Biochemist: The target is NrdH-redoxin: MTIYTSPSCTNCQALKAYLKNKGIDFKEIDVSIDQDAFSKVVIKTKKMELPIIEYKDKYLVGFNINEIEKLYE

The starting antibody Fv, numbered sequentially along each chain, is: VH: QVQLQQSGPELVKPGASVKISCKASGYTDILDSFSWVKQRPGEGPEWIGRIFPYFDYISSTGKFKDKATLTADKSSNTAYIHLSSLTSEDSAVYFCARGRLGKPLDYWGQGTTLTVSS VL: DIQMTQSPASLSASVGEAVTITCRLSENVYNYLAWYQQKQGKSPQLLVYRASNLAEGVPSRFSGSGSGTQFSLKINSLQPEDFGTYYCQHHPFLSMTFGGGTKLEIK

A model of the two together, with the target as the first chain:
Amino acid sequence: MTIYTSPSCTNCQALKAYLKNKGIDFKEIDVSIDQDAFSKVVIKTKKMELPIIEYKDKYLVGFNINEIEKLYE
Amino acid sequence: QVQLQQSGPELVKPGASVKISCKASGYTDILDSFSWVKQRPGEGPEWIGRIFPYFDYISSTGKFKDKATLTADKSSNTAYIHLSSLTSEDSAVYFCARGRLGKPLDYWGQGTTLTVSS
Amino acid sequence: DIQMTQSPASLSASVGEAVTITCRLSENVYNYLAWYQQKQGKSPQLLVYRASNLAEGVPSRFSGSGSGTQFSLKINSLQPEDFGTYYCQHHPFLSMTFGGGTKLEIK
Repeated sequence: MTIYTSPSCTNCQALKAYLKNKGIDFKEIDVSIDQDAFSKVVIKTKKMELPIIEYKDKYLVGFNINEIEKLYE
Repeated sequence: QVQLQQSGPELVKPGASVKISCKASGYTDILDSFSWVKQRPGEGPEWIGRIFPYFDYISSTGKFKDKATLTADKSSNTAYIHLSSLTSEDSAVYFCARGRLGKPLDYWGQGTTLTVSS
Repeated sequence: DIQMTQSPASLSASVGEAVTITCRLSENVYNYLAWYQQKQGKSPQLLVYRASNLAEGVPSRFSGSGSGTQFSLKINSLQPEDFGTYYCQHHPFLSMTFGGGTKLEIK
């Protein structure tokens, strides 16, 4: 699981806390550092919002627990 | 090649409003933005804000929150800045500039001179 | 709020000399710093992006360097067309900030 975040993003902190509490391993891309990575996911999702979750070529925009849990089905 | 053409100079009275346009020619892309930059005589440029027309997404500085409204018309590749409640402090050259997400301002319009005079 | 300081504020130099202009920032901006040239009565023109990359058509006598909080623009062998004002710019994802400028005048 790869997540796209920024330091100033409140929902990004909530997502990280949720994933850590569930014991879900993730790779974090800070889009304030890697703006090219952000441009690529904005093209794929058609949304300029954070956080973004990438898992097995699927993308979720925003922090929604129900949608995250569907990724593991 | 991108070219930006701005509307002509404006002479207005204090308290009025004005709308400045910026038309882009050439290819545009979902990551393209229009930025607006204010420059008073003898001063450096000051970034007002930008619009990403594809996303209808606007970012701007708090200083201009109640002064400037950014809009765009995707069908005509034209961006607009609406300036309200004008004072002499708003007298400046206003530039539009194209940038892409994560990129600097690589194409600039010719500037529009706004003069607010009693 | 990021603080940006250009130095010097003004500089006099002769054709053929080399000059260096600096930009200091209050925060780490990695390599997201650009340099612009503005001649009187004209719009700014992009010279350098991402600290060290020359924009299309910019002469090789221009070079940018630096990272983090301190950046430099160097102009080797000044030409008559190089006189004007130079601005650094920090361009993060959501906002942009310009430096106060460096006026380069002929001696």

Structures and changes in binding are all computed here, and none is measured.

What does H:L31K + L:Y30F do?

Structural biologist: Predicted binding is weaker. In the parent sequence, H:Leu31 in CDR-H1 lies against Ser39, Val42 and Ile43 on a target helix, and L:Tyr30 in CDR-L1 touches target Ile33. The variant has no reliable pose, but a charged lysine may suit that largely nonpolar helix face poorly.

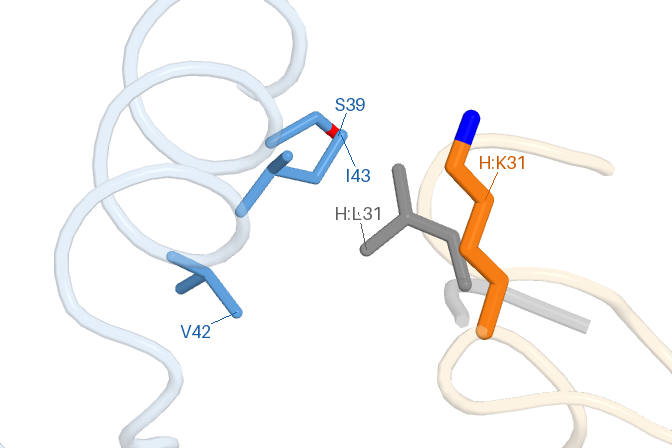
H:L31K beside target Ser39, Val42 and Ile43, with the old side chain gray, the new one orange and target residues blue. The close-ups each come from a single predicted structure, whose polar contacts are dashed; the text follows the consensus of the predictions, so the two can differ.

Biochemist: And H:I30V + H:F52G?

Structural biologist: Predicted affinity is far lower. H:Ile30 normally meets target Ile43, while H:Phe52 in CDR-H2 rests on Met48 in a target loop. No trustworthy pose emerges. Both mutations remove hydrophobic bulk, glycine an entire ring, which plausibly leaves gaps.

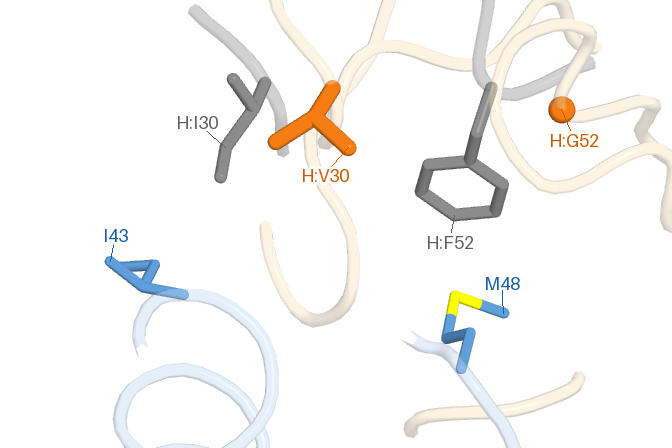
H:I30V + H:F52G with target Ile43 and Met48.

Biochemist: What about H:I30F + L:Y30R?

Structural biologist: Predicted binding is about the same, so the parent sequence stays. H:Phe30 meets target Lys46 instead of Ile43. L:Arg30 still touches target Ile33 and adds a salt bridge to Asp34. L:Tyr32 trades its hydrogen bond to the target's Ile33 backbone for bonds to Asp36, and the L:His91 backbone bonds to target Gln35. The rearrangement brings no net benefit.

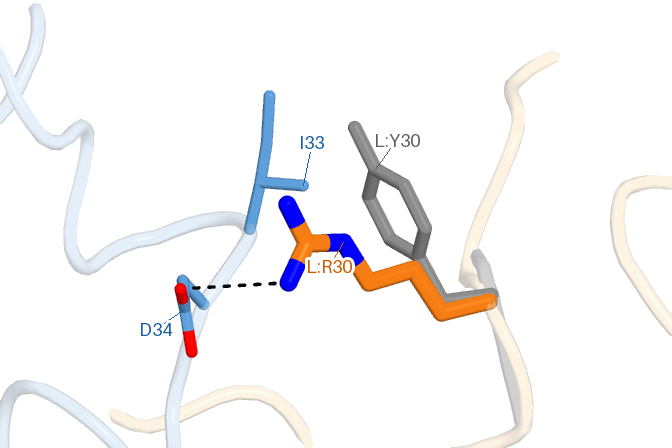
L:Y30R with target Ile33 and Asp34, the old binder overlaid on the new pose.

Biochemist: How does L:N31S + L:H91T compare?

Structural biologist: It performs on a par in silico and is not kept. Neither asparagine nor serine at L:31 contacts the target steadily. In CDR-L3, L:His91 only grazes target Gln35, whereas L:Thr91 hydrogen-bonds to it through the backbone, which needs no particular side chain. H:Leu101 loses contact with target Ser39.

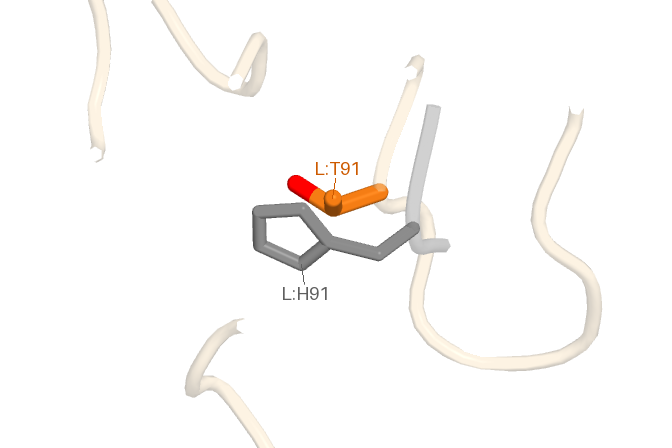
L:H91T, with no target residue near enough to draw.

Biochemist: Take H:Y54G + L:Y30H.

Structural biologist: That pair is predicted to impair binding. The parent's H:Tyr54 lies against target Lys46, and L:Tyr30 against Ile33. With the pose uncertain, I can only infer that deleting one ring and making the other smaller and more polar sacrifices packing.

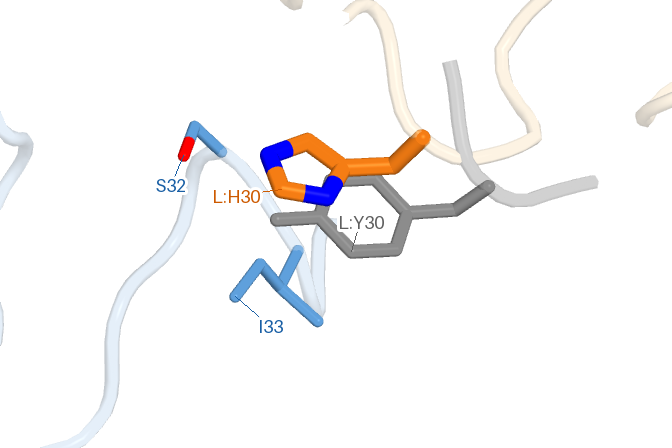
L:Y30H near target Ser32 and Ile33.

Biochemist: What happens with H:L31F + H:Y57F?

Structural biologist: The variant underperforms in silico and cannot be placed reliably. Phenylalanine may be too bulky where H:Leu31 fits against the target helix. H:Tyr57, which touches target Met48, loses only its hydroxyl, though the effects cannot be separated here.

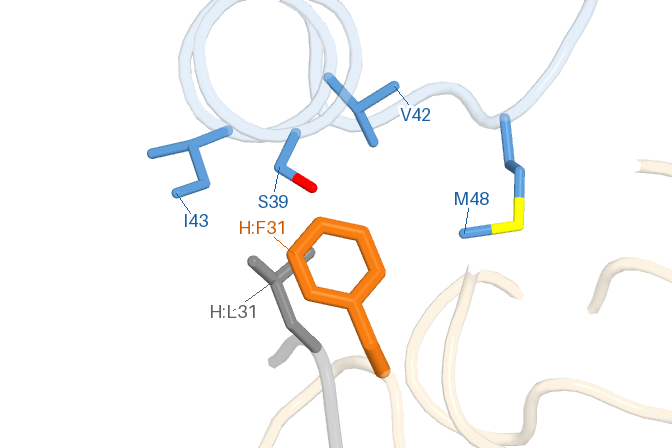
H:L31F with target Ser39, Val42, Ile43 and Met48.

Biochemist: And H:F52Q alone?

Structural biologist: It is a poorer predicted binder, again without a dependable pose. Methionine packs well against aromatic rings, and a polar glutamine probably cannot replace that surface beside target Met48.

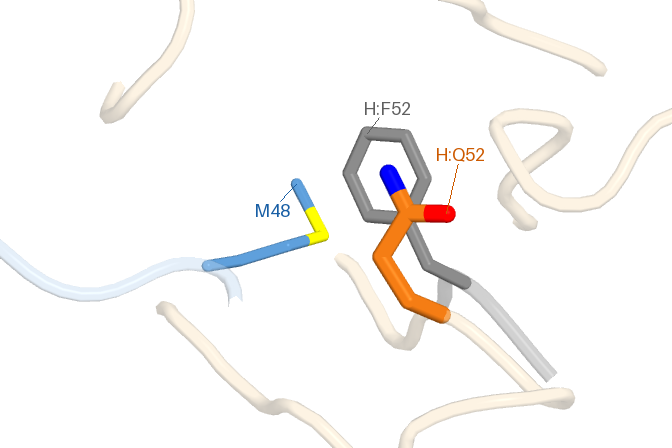
H:F52Q beside target Met48.

Biochemist: What does L:R50K do?

Structural biologist: Predicted affinity is essentially unchanged, and the parent sequence stands. Either positive side chain at this CDR-L2 position forms a salt bridge with target Asp36. H:Lys103 now pairs with Asp36 too, while H:Ile30 and H:Leu101 lose contact with target Ile43 and Ser39, respectively.

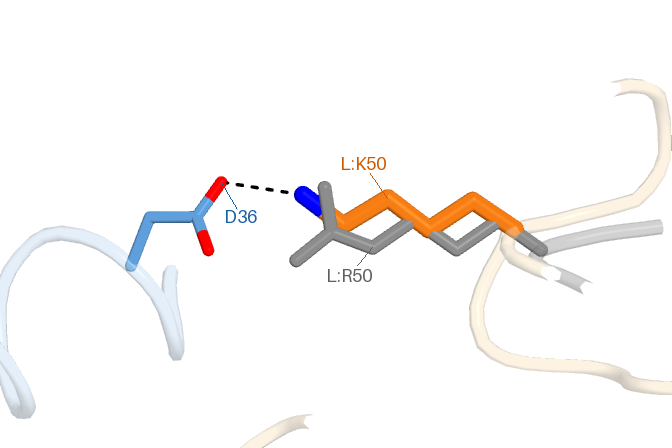
L:R50K with target Asp36.

Biochemist: How about H:Y54I + H:F55W?

Structural biologist: Predicted binding is much weaker. In the parent, H:Phe55 nestles among target Val42, Lys46, Lys47 and Met48, with H:Tyr54 also on Lys46. The new pose is unresolved. Tryptophan may overfill that niche, or branched isoleucine may replace the flat ring badly.

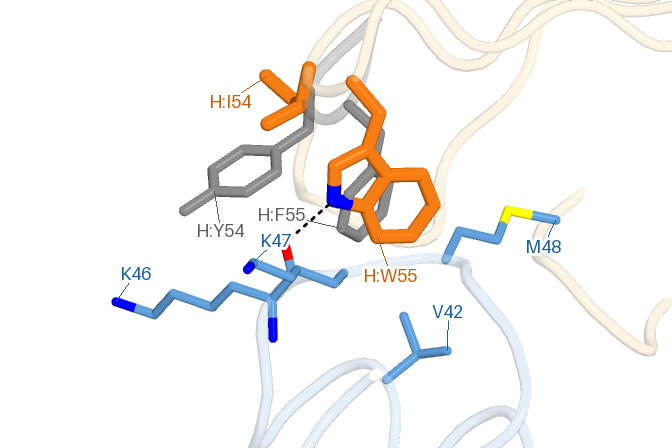
H:Y54I + H:F55W with target Val42, Lys46, Lys47 and Met48.

Biochemist: What comes of L:P92N?

Structural biologist: Predicted binding is stronger, and this becomes the parent sequence. Asparagine, like proline, only brushes target Gln35, so the gain looks indirect. The L:His91 backbone now hydrogen-bonds to Gln35, L:Phe93 reaches target Ser6, and H:Lys103 forms a salt bridge with target Asp36. Removing proline's backbone constraint may let CDR-L3 settle more favorably.

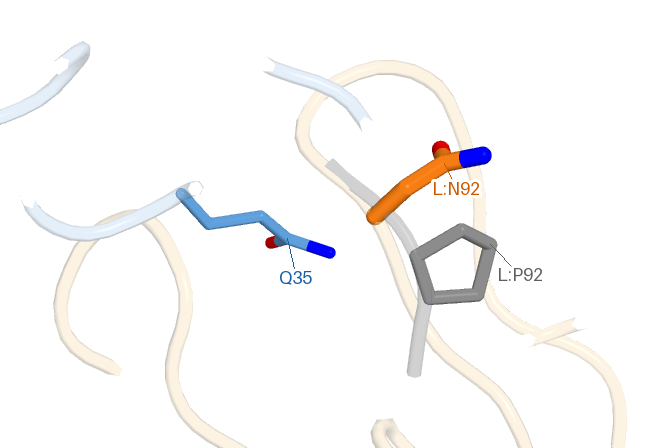
L:P92N near target Gln35.

Biochemist: And H:G102S?

Structural biologist: It makes no appreciable difference to predicted binding and is set aside. Glycine in CDR-H3 scarcely reaches target Gln35. Serine lies against it and hydrogen-bonds to its backbone and to target Ser39. Those bonds may merely repay the cost of displacing water.

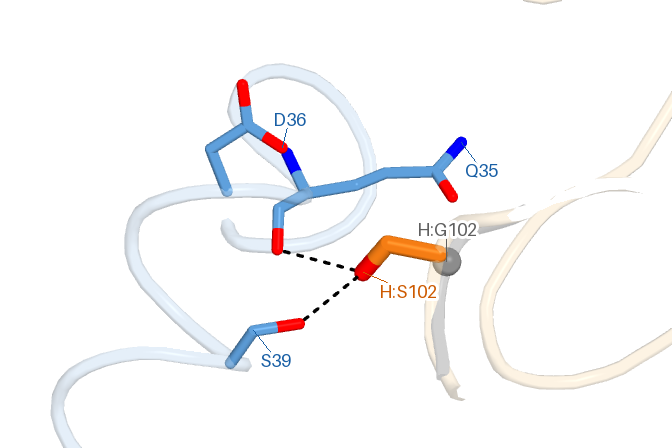
H:G102S with target Gln35, Asp36 and Ser39.

Biochemist: What about H:Y57F + L:F93Y?

Structural biologist: This variant outperforms the parent in silico and replaces it. H:Phe57 keeps the contact with target Met48. L:Tyr93 retains phenylalanine's packing against target Ser6, Val31, Phe38 and Leu50, and adds a hydrogen bond to Ser6. A hydroxyl suits the polar edge of this hydrophobic patch, though either mutation could contribute.

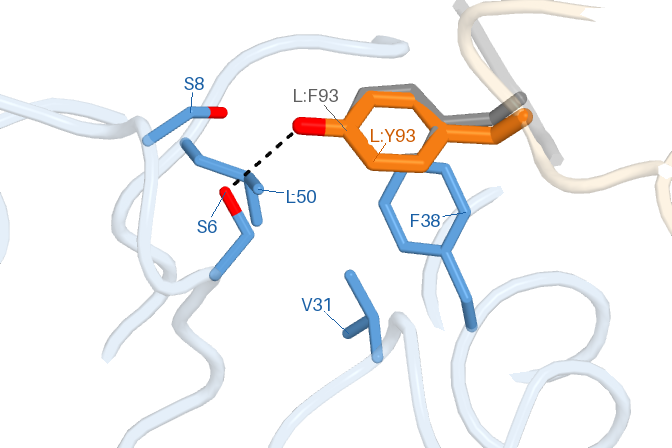
L:F93Y with target Ser6, Ser8, Val31, Phe38 and Leu50.

Biochemist: How does L:Y93A fare?

Structural biologist: Predicted affinity drops sharply. Alanine touches only target Phe38, giving up Val31, Leu50 and Ser6, hydrogen bond included. H:Leu31 gains contact with target Val42, but that does not compensate. This single mutation points to the tyrosine as an anchor.

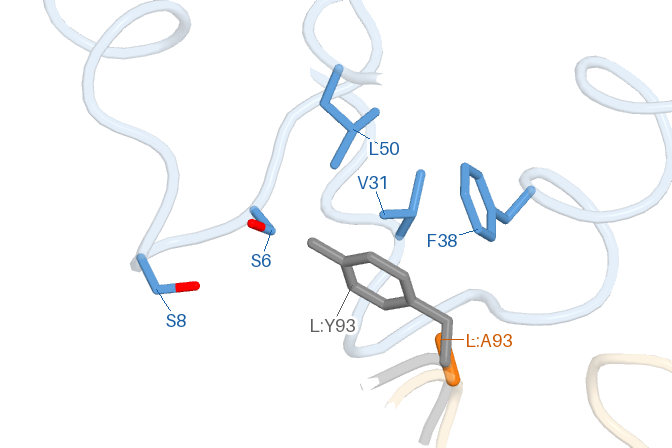
L:Y93A with target Ser6, Ser8, Val31, Phe38 and Leu50.

Biochemist: And H:L101T?

Structural biologist: The result is a poorer predicted binder. In CDR-H3, leucine spans target Phe38, Ser39, Val42 and Met48. Threonine keeps Met48 and Ser39, including a backbone hydrogen bond to the latter, but loses Phe38 and Val42, probably being too short and polar. L:Tyr93 also loses target Ser6, while L:Tyr30 picks up Ser32.

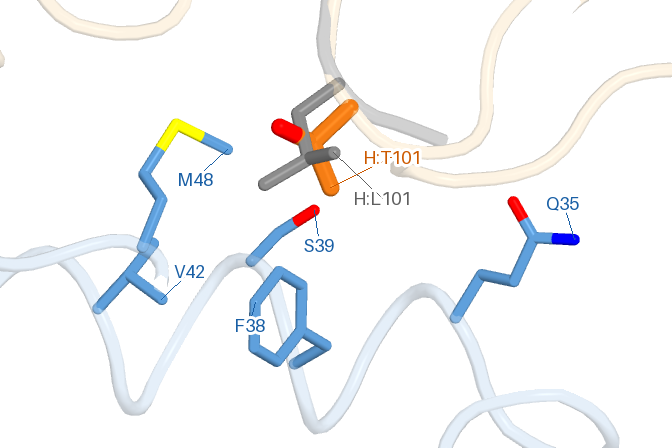
H:L101T with target Gln35, Phe38, Ser39, Val42 and Met48.

Biochemist: What does H:F57K + H:R100L do?

Structural biologist: It is predicted to improve binding, and both mutations join the parent sequence. H:Lys57 still packs against target Met48, but also hydrogen-bonds to its backbone and forms a salt bridge with Glu49. Lysine offers a nonpolar stem for the methionine and a charged tip for the acid. Neither residue at H:100 contacts the target steadily, although an indirect contribution is possible. Packing against target Ser39 passes from H:Leu101 to H:Leu31.

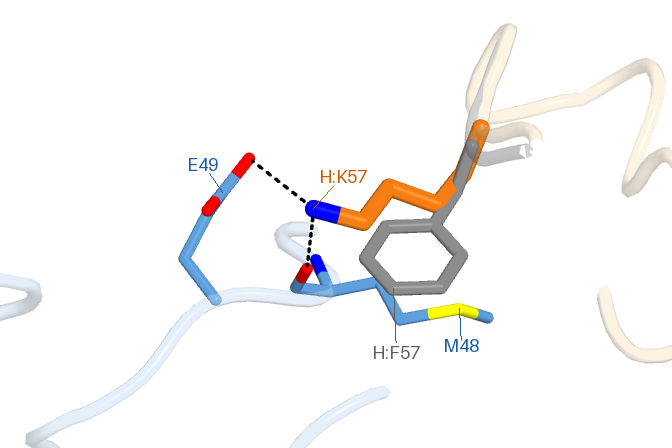
H:F57K with target Met48 and Glu49.

Biochemist: What about H:I30H + L:Y93V?

Structural biologist: It underperforms badly in silico. H:Ile30 touches target Ile43 and Lys46, whereas histidine finds no steady partner. L:Val93 reaches only target Gln35 and Phe38, abandoning Ser6, Val31, Ser32 and Leu50. That echoes the alanine result, though both mutations may hurt.

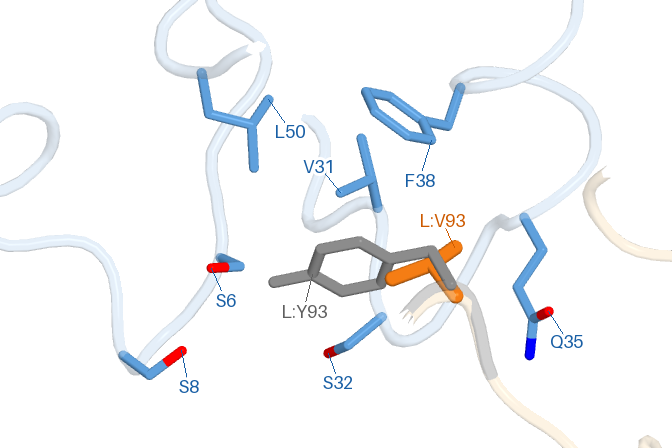
L:Y93V with target Ser6, Ser8, Val31, Ser32, Gln35, Phe38 and Leu50.

Biochemist: And H:F52R?

Structural biologist: Predicted binding is far weaker. Arginine still touches target Met48, but H:Ile30 loses target Ile43, H:Leu31 loses Ser39, and L:Tyr32 loses its hydrogen bond to the Ile33 backbone. H:Leu101 gains target Ser39 and L:Tyr93 gains Met48, to little avail. As with glycine and glutamine, the missing aromatic ring is a likely cause.

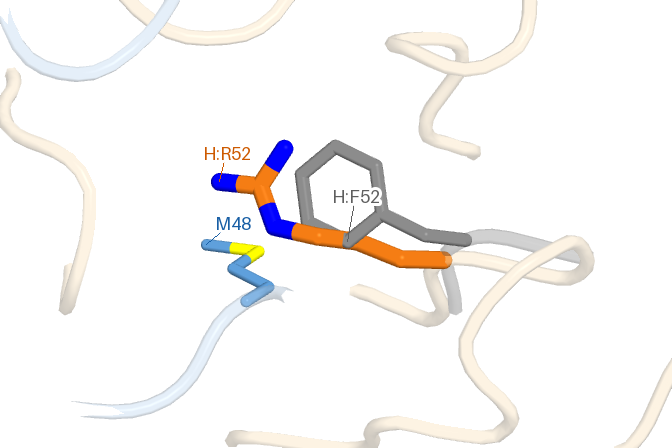
H:F52R beside target Met48.

Biochemist: Which design is best overall?

Structural biologist: The one carrying H:Y57K + H:R100L + L:P92N + L:F93Y. It is a far better predicted binder than the start, with a confidently modelled interface: VH: QVQLQQSGPELVKPGASVKISCKASGYTDILDSFSWVKQRPGEGPEWIGRIFPYFDKISSTGKFKDKATLTADKSSNTAYIHLSSLTSEDSAVYFCARGLLGKPLDYWGQGTTLTVSS VL: DIQMTQSPASLSASVGEAVTITCRLSENVYNYLAWYQQKQGKSPQLLVYRASNLAEGVPSRFSGSGSGTQFSLKINSLQPEDFGTYYCQHHNYLSMTFGGGTKLEIK

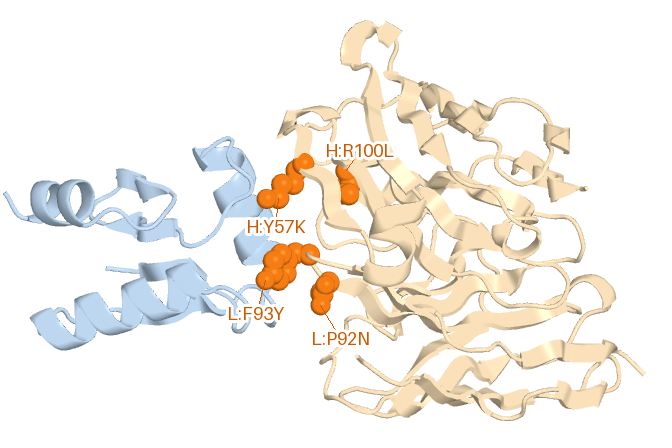
The final complex, with the target pale blue, the binder pale orange and side chains that differ from the start as orange spheres.

Biochemist: So what does this target want from a binder?

Structural biologist: The predictions favor a hydrophobic core with polar partners at its edges. They favor tyrosine at L:93, covering target Val31, Phe38 and Leu50 while bonding to Ser6; leucine at H:101, reaching target Phe38, Val42 and Met48; and phenylalanine at H:52, against Met48. On evidence from paired mutations only, they also favor keeping H:Ile30 and H:Leu31 along the target helix, and H:Tyr54 and H:Phe55 around target Lys46.

At the edges, the best model places lysine at H:57 by target Glu49, and positive side chains at L:50 and H:103 by Asp36. L:Tyr30, L:Tyr32 and the L:His91 backbone hold the target's Ile33 to Gln35 stretch, with asparagine preferred to proline at L:92.

The predictions argue against shrinking L:93, putting a short polar residue at H:101, or replacing the H:52 ring with glycine or a polar or charged side chain. Nor does an extra hydrogen bond or salt bridge guarantee higher predicted affinity: the favored variants add theirs while keeping the core packed.